# A nanobody against a family 20 carbohydrate-binding module

The target is a protein from Eubacteriales containing a family 20 carbohydrate-binding module; the sequence here may be a single domain of it. The site consists of the target's Thr22 to Ser27, Tyr29, Pro48 to Tyr54 and Trp57 in the chain below, mostly in loops.

Target sequence: MWLMKNAGNTIPVTIHIRNASTDWGQSVYISGNCAELGNWDPSKAAGPAACPNYPEWILTVYIPAGQKIEFKAIKKNAAGNVIWQSGDNRSYTVPASGAGTVNIDW

Starting nanobody: EVQLVESGGGLVQTGDSLRLSCAASGSIFNPDFMAWFRQAPGKQRELVARVARNGYADYADFAKVRFTISRDTAKQTVYLQMSSLRPEDTAVYYCAVHFPGRDYWGQGTQVTVSS

The two are predicted to dock like this:
């Protein structure tokens, strides 16, 4: 059964994760408190992010407009090993319309 | 499907230089990283160097001074320029690419450095 989207409008939120150095085989993902971010289950985290300008990683996720999210970046490899961003959860309120942009540092 | 085609290996003498090439083809579109690994008989495969899309390069300690990795984005090709080769550099050299969540590997090219 696919996850039912019940929030109406979703908008693209582009997340820039700066200074995320990785070992070979790791990619960067976003884990957070909503279904689109995997409800804090790192195996369901959003991603993998793209890395056009290492060590900055970039990911776009569609999230319901107006929603307040909490999240962290993670580094994850194919074996499922996870390294969590340190510090407090990041938070962001998704705009009512248009697109969101978030910059975080590893 | 992704294909990696390595070339440039062979038998050389101590002190020689050698340039390895690896072209990525198929459905590859600008991998996040391209890399060279090597595996000597009886040893584990080890990273030699990797290079990101933006040209940022990392090297294993043994490679820092003598080897240079580079990539040609237009050709989807990665190179390893090896200089001052030593017998301990004898190994099969593997090309690898990293996409988010997935790695691809070449079949390898033999480099043999004689005394």
């Amino acid at each position: 059964m696919w996850l039912m989207k019940n929030a109406g409008n979703t908008i693209p939120v582009t997340i820039h994760i700066r200074n995320a150095s990785t070992d070979w085989g790791q990619s960067v993902y976003i884990s957070g408190n909503c279904a689109e971010l995997g409800n804090w289950d790192p195996s369901k985290a959003a991603g993998p992010a793209a890395c056009p300008n290492y060590p900055e990683w970039i990911l776009t996720v569609y999230i319901p407009a107006g929603q307040k999210i909490e999240f962290k970046a993670i580094k994850k490899n194919a074996a499922g090993n996870v390294i969590w961003q340190s510090g407090d959860n990041r938070s962001y309120t998704v705009p009512a319309s248009g697109a969101g942009t978030v910059n975080i540092d590893w | 499907e992704v294909q990696l085609v390595e070339s440039g290996g062979g038998l050389v003498q101590t002190g020689d230089s050698l340039r390895l090439s690896c072209a990525a083809s198929g459905s590859i579109f600008n991998p996040d990283f391209m890399a060279w690994f090597r595996q000597a008989p009886g040893k584990q495969r080890e990273l030699v160097a990797r290079v990101a899309r933006n040209g940022y390069a990392d090297y294993a300690d043994f490679a820092k001074v003598r080897f240079t990795i580079s990539r040609d984005t237009a050709k989807q090709t990665v190179y390893l320029q090896m200089s001052s080769l030593r017998p301990e550099d004898t190994a099969v050299y593997y090309c690898a690419v990293h996409f988010p969540g997935r790695d691809y590997w070449g079949q390898g090219t033999q480099v043999t450095v004689s005394s």

Nanobody numbering is sequential along the chain. All structures and outcomes here are computed, and none comes from an assay. Each round tests one mutation against the incumbent, the best design so far.

## The CDR loops around the site

Round 1. In which direction does leucine in place of Arg50 push predicted binding?

Result: Downward. The binder's CDR2 arginine lies against the target's Trp24 and hydrogen-bonds to its Tyr54 and Thr22 backbone. Leucine, shorter and nonpolar, cannot form those bonds and only grazes Trp24.

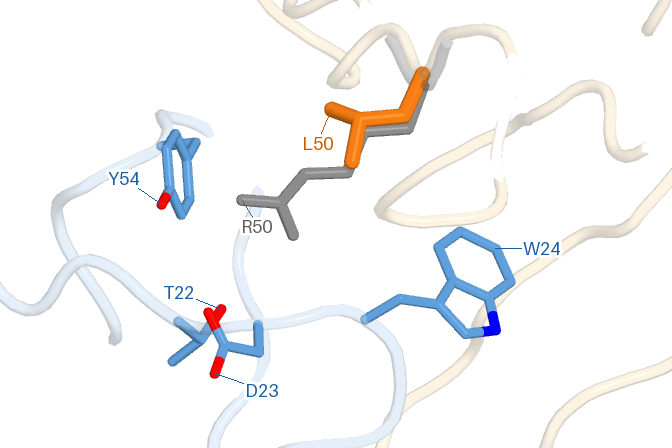
Leucine in place of Arg50 near target Thr22, Trp24 and Tyr54, with the old side chain gray, the new one orange and target residues blue. Here and below, any dashes link polar atoms that lie close in one sampled model; the description keeps to bonds found in a majority of the models.

Round 2. How does lysine in place of Arg53 compare with the incumbent in predicted affinity?

Result: It matches closely and is not adopted. In CDR2, arginine rests on the target's Pro52, while lysine keeps the charge but only brushes Pro52 and Cys51. Binder His98 gains a hydrogen bond to the target's Gln26 backbone and binder Asp32 loses its bond to the Cys51 backbone, changes that may offset each other.

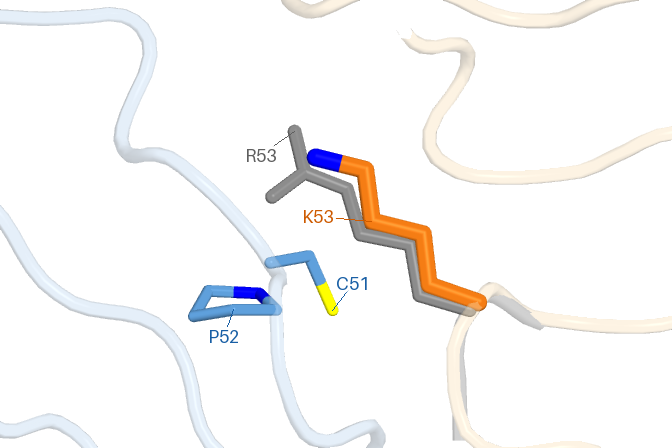
Lysine in place of Arg53, with target Cys51 and Pro52.

Round 3. Leucine in place of His98: keep or toss, by predicted binding?

Result: Either, since it is about unchanged; histidine stays. Leucine gives up this CDR3 position's hydrogen bond to the target's Ser27 but still packs against Trp24, suggesting that the packing matters more.

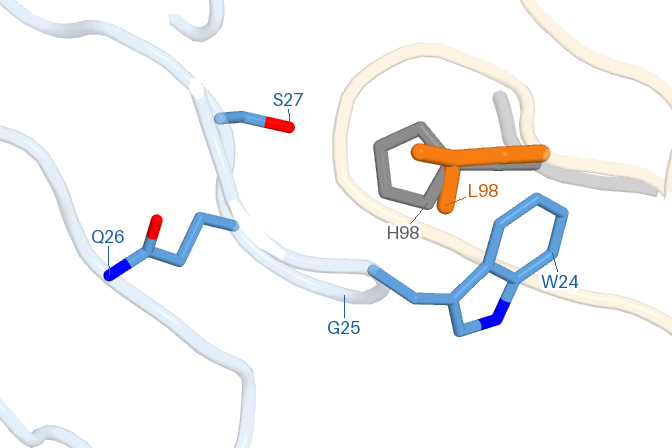
Leucine in place of His98, with target Trp24 through Ser27.

Round 4. With methionine in place of Asp32, is the predicted binder stronger or weaker?

Result: Weaker. The CDR1 aspartate touches the target's Cys51 and hydrogen-bonds to its backbone. Methionine spreads over Ala50, Cys51 and Trp57 without that bond, and binder Arg53 comes off the target's Pro52. Extra nonpolar contact apparently does not make up for the losses.

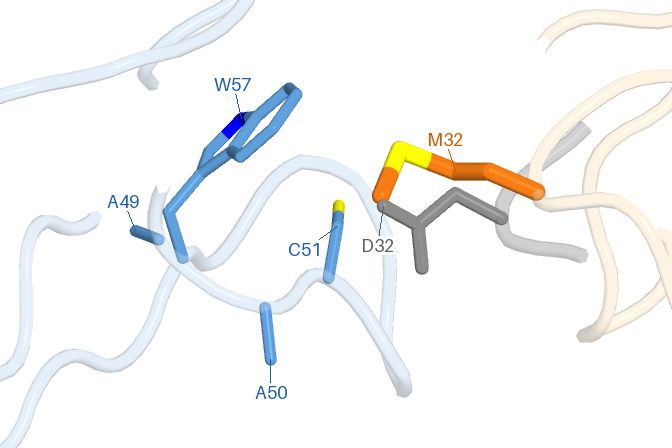
Methionine in place of Asp32, with target Ala49, Ala50, Cys51 and Trp57.

Round 5. Judge glutamate in place of Gly101: does predicted binding drop?

Result: No, it holds steady, and glycine stays. This CDR3 glycine skims the target's Ser27, Tyr29 and Pro48, whereas glutamate skims Ala78. Such a peripheral position probably leaves room for a charged side chain.

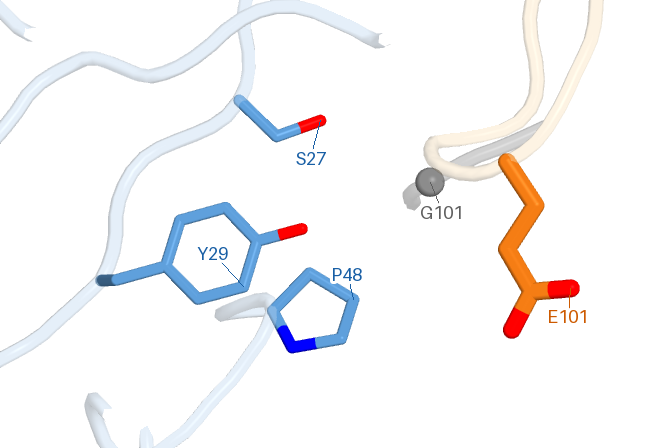
Glutamate in place of Gly101, with target Ser27, Tyr29 and Pro48.

Round 6. What happens to predicted affinity with glutamine in place of Arg50?

Result: It falls. Glutamine keeps contact with the target's Trp24 but, like leucine, bonds to neither Thr22 nor Tyr54. Polarity alone seems insufficient: the position probably needs arginine's reach and its hydrogen-donating tip.

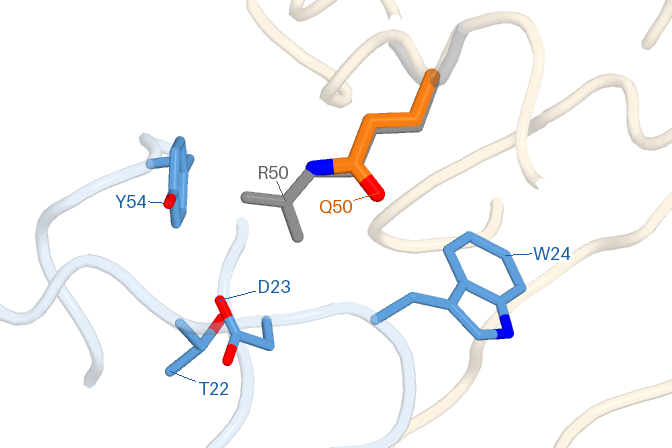
Glutamine in place of Arg50, with target Thr22, Trp24 and Tyr54.

## CDR3 and the aromatic surface

Round 7. In which direction does aspartate in place of Phe99 push predicted binding?

Result: Upward, and this variant becomes the incumbent. Neither residue at this CDR3 position makes lasting contact with the target, though neighboring binder His98 gains a hydrogen bond to the target's Gln26 backbone. The effect may be indirect, through the shape of the loop.

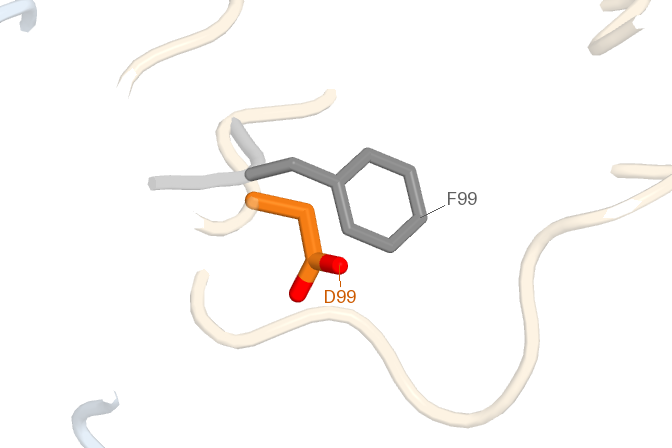
Aspartate in place of Phe99, with no target residue near enough to draw.

Round 8. How does phenylalanine in place of Tyr56 compare with the incumbent in predicted affinity?

Result: It is about level, so tyrosine stays. Either ring at this CDR2 position lies against the target's Tyr54, suggesting that the binder's hydroxyl adds little.

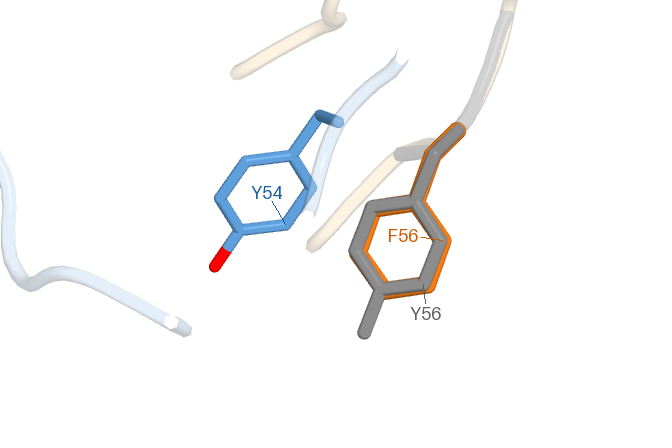
Phenylalanine in place of Tyr56, with target Tyr54.

Round 9. Valine in place of Ala96: keep or toss, by predicted binding?

Result: Toss; it worsens. Both residues meet the target's Trp24, but with valine, binder His98 loses its hydrogen bond to the target's Gln26 backbone, and the binder's Gly101 backbone loses its bond to Ser27. The added bulk at the base of CDR3 may nudge the loop out of position.

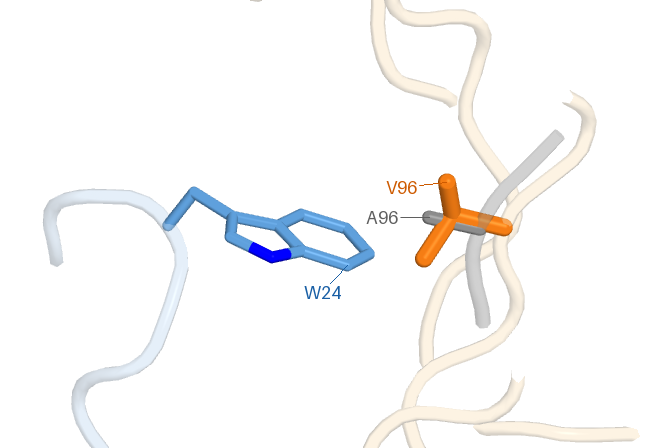
Valine in place of Ala96, with target Trp24.

Round 10. With proline in place of Val97, is the predicted binder stronger or weaker?

Result: Much weaker, and no reliable bound arrangement emerges. Valine only grazes the target's Trp24, so lost contact explains little. Proline restricts the backbone and removes its amide hydrogen, which could distort CDR3.

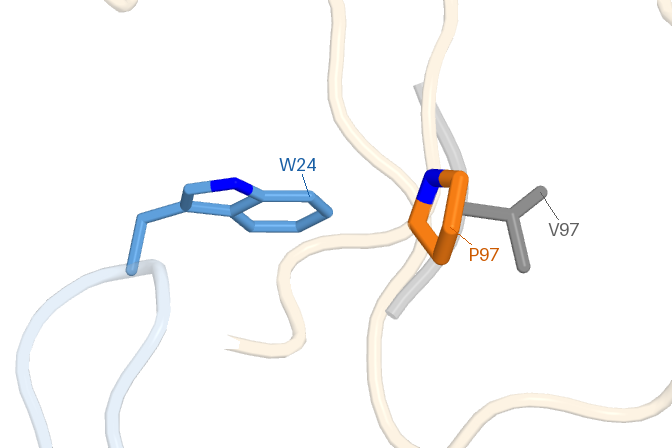
Proline in place of Val97, laid onto the earlier design's pose, with target Trp24.

## CDR1 and CDR2 at the Cys51 to Tyr54 loop

Round 11. Judge asparagine in place of Phe33: does predicted binding drop?

Result: Yes, sharply. The CDR1 phenylalanine nestles among the target's Trp24, Cys51, Tyr54 and Trp57, bridging separate stretches of chain. Asparagine retains only Trp24 and is probably too small and polar to fill this largely aromatic hollow.

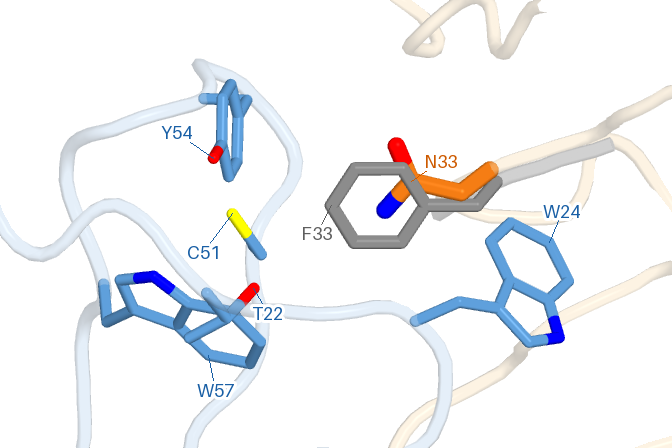
Asparagine in place of Phe33, with target Trp24, Cys51, Tyr54 and Trp57.

Round 12. What happens to predicted affinity with histidine in place of the binder's Asn54?

Result: It falls steeply. This CDR2 asparagine hydrogen-bonds to the target's Asn53 and Tyr54 backbone. Histidine still touches Asn53 but bonds to the Pro52 backbone instead. The compact amide seems to offer a geometry that the ring cannot copy.

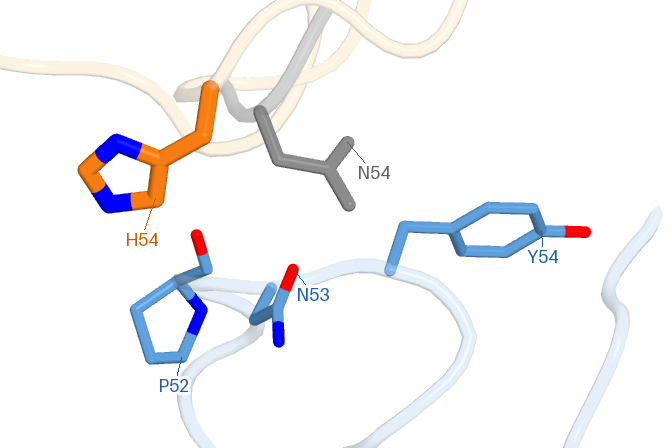
Histidine in place of binder Asn54, with target Pro52, Asn53 and Tyr54.

Round 13. In which direction does isoleucine in place of Ala52 push predicted binding?

Result: Far downward, with no dependable model of the complex. The CDR2 alanine sits against the target's Tyr54, probably too snugly for a larger, branched side chain to fit.

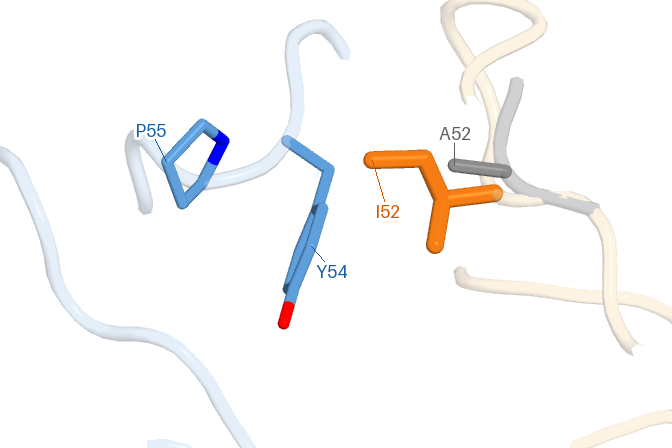
Isoleucine in place of Ala52, laid onto the earlier design's pose, with target Tyr54 and Pro55.

Round 14. How does lysine in place of Asp32 compare with the incumbent in predicted affinity?

Result: It falls far short. The variant cannot be placed on the target with confidence, so its contacts are unknown. Like methionine, lysine is long and lacks the carboxylate that suits the target's Cys51 backbone; reversing the charge may add to the harm.

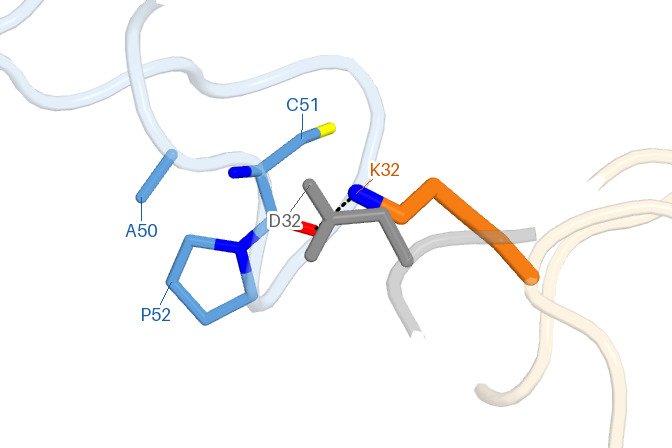
Lysine in place of Asp32, with target Ala50, Cys51 and Pro52.

## CDR3 along Trp24 and Pro48

Round 15. Glutamine in place of Asp103: keep or toss, by predicted binding?

Result: Either; it hardly moves, and aspartate stays. Both side chains touch and hydrogen-bond to the target's Trp24, so the negative charge appears optional. Binder His98 loses its bond to the target's Gln26 backbone at no evident cost.

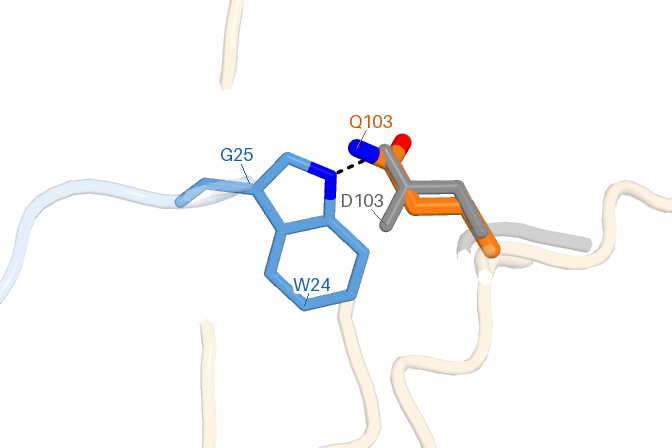
Glutamine in place of Asp103, with target Trp24 and Gly25.

Round 16. With glutamine in place of His98, is the predicted binder stronger or weaker?

Result: Neither, and histidine stays. In the incumbent, histidine contacts the target's Trp24 and Gly25 and hydrogen-bonds to Ser27 and the Gln26 backbone. Glutamine keeps only the Trp24 contact, as leucine did. The bonds look dispensable, so the one to Gln26 is a doubtful explanation for round 7.

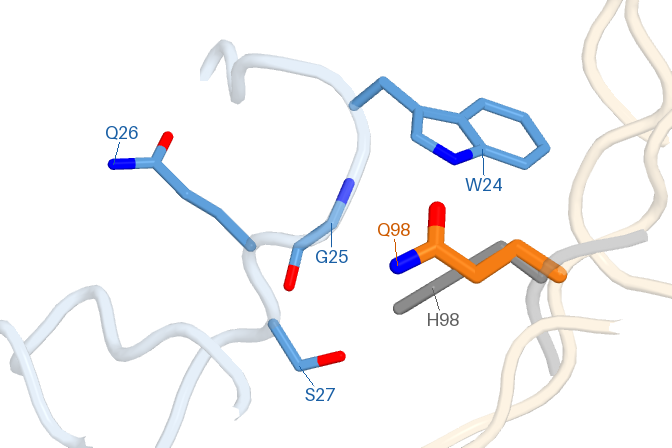
Glutamine in place of His98, with target Trp24 through Ser27.

Round 17. Judge phenylalanine in place of Pro100: does predicted binding drop?

Result: No, it climbs, and this variant becomes the incumbent. Proline by now only brushes the target's Ser27 and Pro48, and phenylalanine brushes just Pro48. Hydrogen bonds from the binder's Gly101 backbone to target Ser27, and from binder Asp103 to target Trp24, disappear. These contacts do not explain the gain.

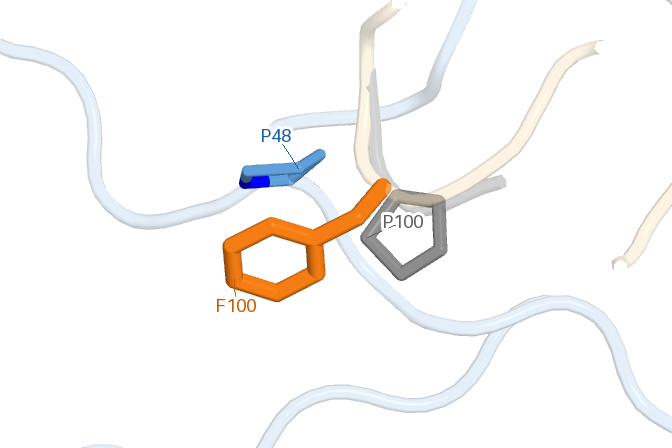
Phenylalanine in place of Pro100, with target Pro48.

## What this target wants

The best design carries aspartate in place of Phe99 and phenylalanine in place of Pro100. It is predicted to bind far better than the starting nanobody, with a confidently modelled interface.

Final sequence: EVQLVESGGGLVQTGDSLRLSCAASGSIFNPDFMAWFRQAPGKQRELVARVARNGYADYADFAKVRFTISRDTAKQTVYLQMSSLRPEDTAVYYCAVHDFGRDYWGQGTQVTVSS

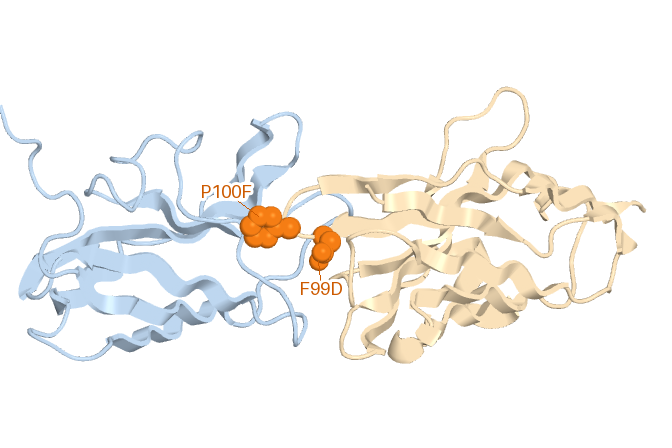
The whole final complex, with the target pale blue, the binder pale orange and the side chains that differ from the start as orange spheres.

The predictions favor a binder built around the target's Trp24 and its Cys51 to Tyr54 loop. On the binder, they favor a large aromatic ring at 33, arginine at 50 to reach the target's Thr22 and Tyr54, and short hydrogen-bonding side chains at Asp32 and Asn54. Binder Ala52 and Ala96, each against a target ring, are best kept small. Binder Ala35 and framework Phe37 also contact the target's Trp24 but are untested.

Binder positions 53, 56, 98, 101 and 103 tolerate the replacements tried. The predicted gains come from Asp99 and Phe100, which have little direct contact with the target, so the CDR3 tip is worth varying even where contacts give no guidance. The predictions argue against long side chains at binder position 32, a small polar one at 33, shorter ones at 50, histidine at 54, branched bulk at 52 or 96, and proline at 97.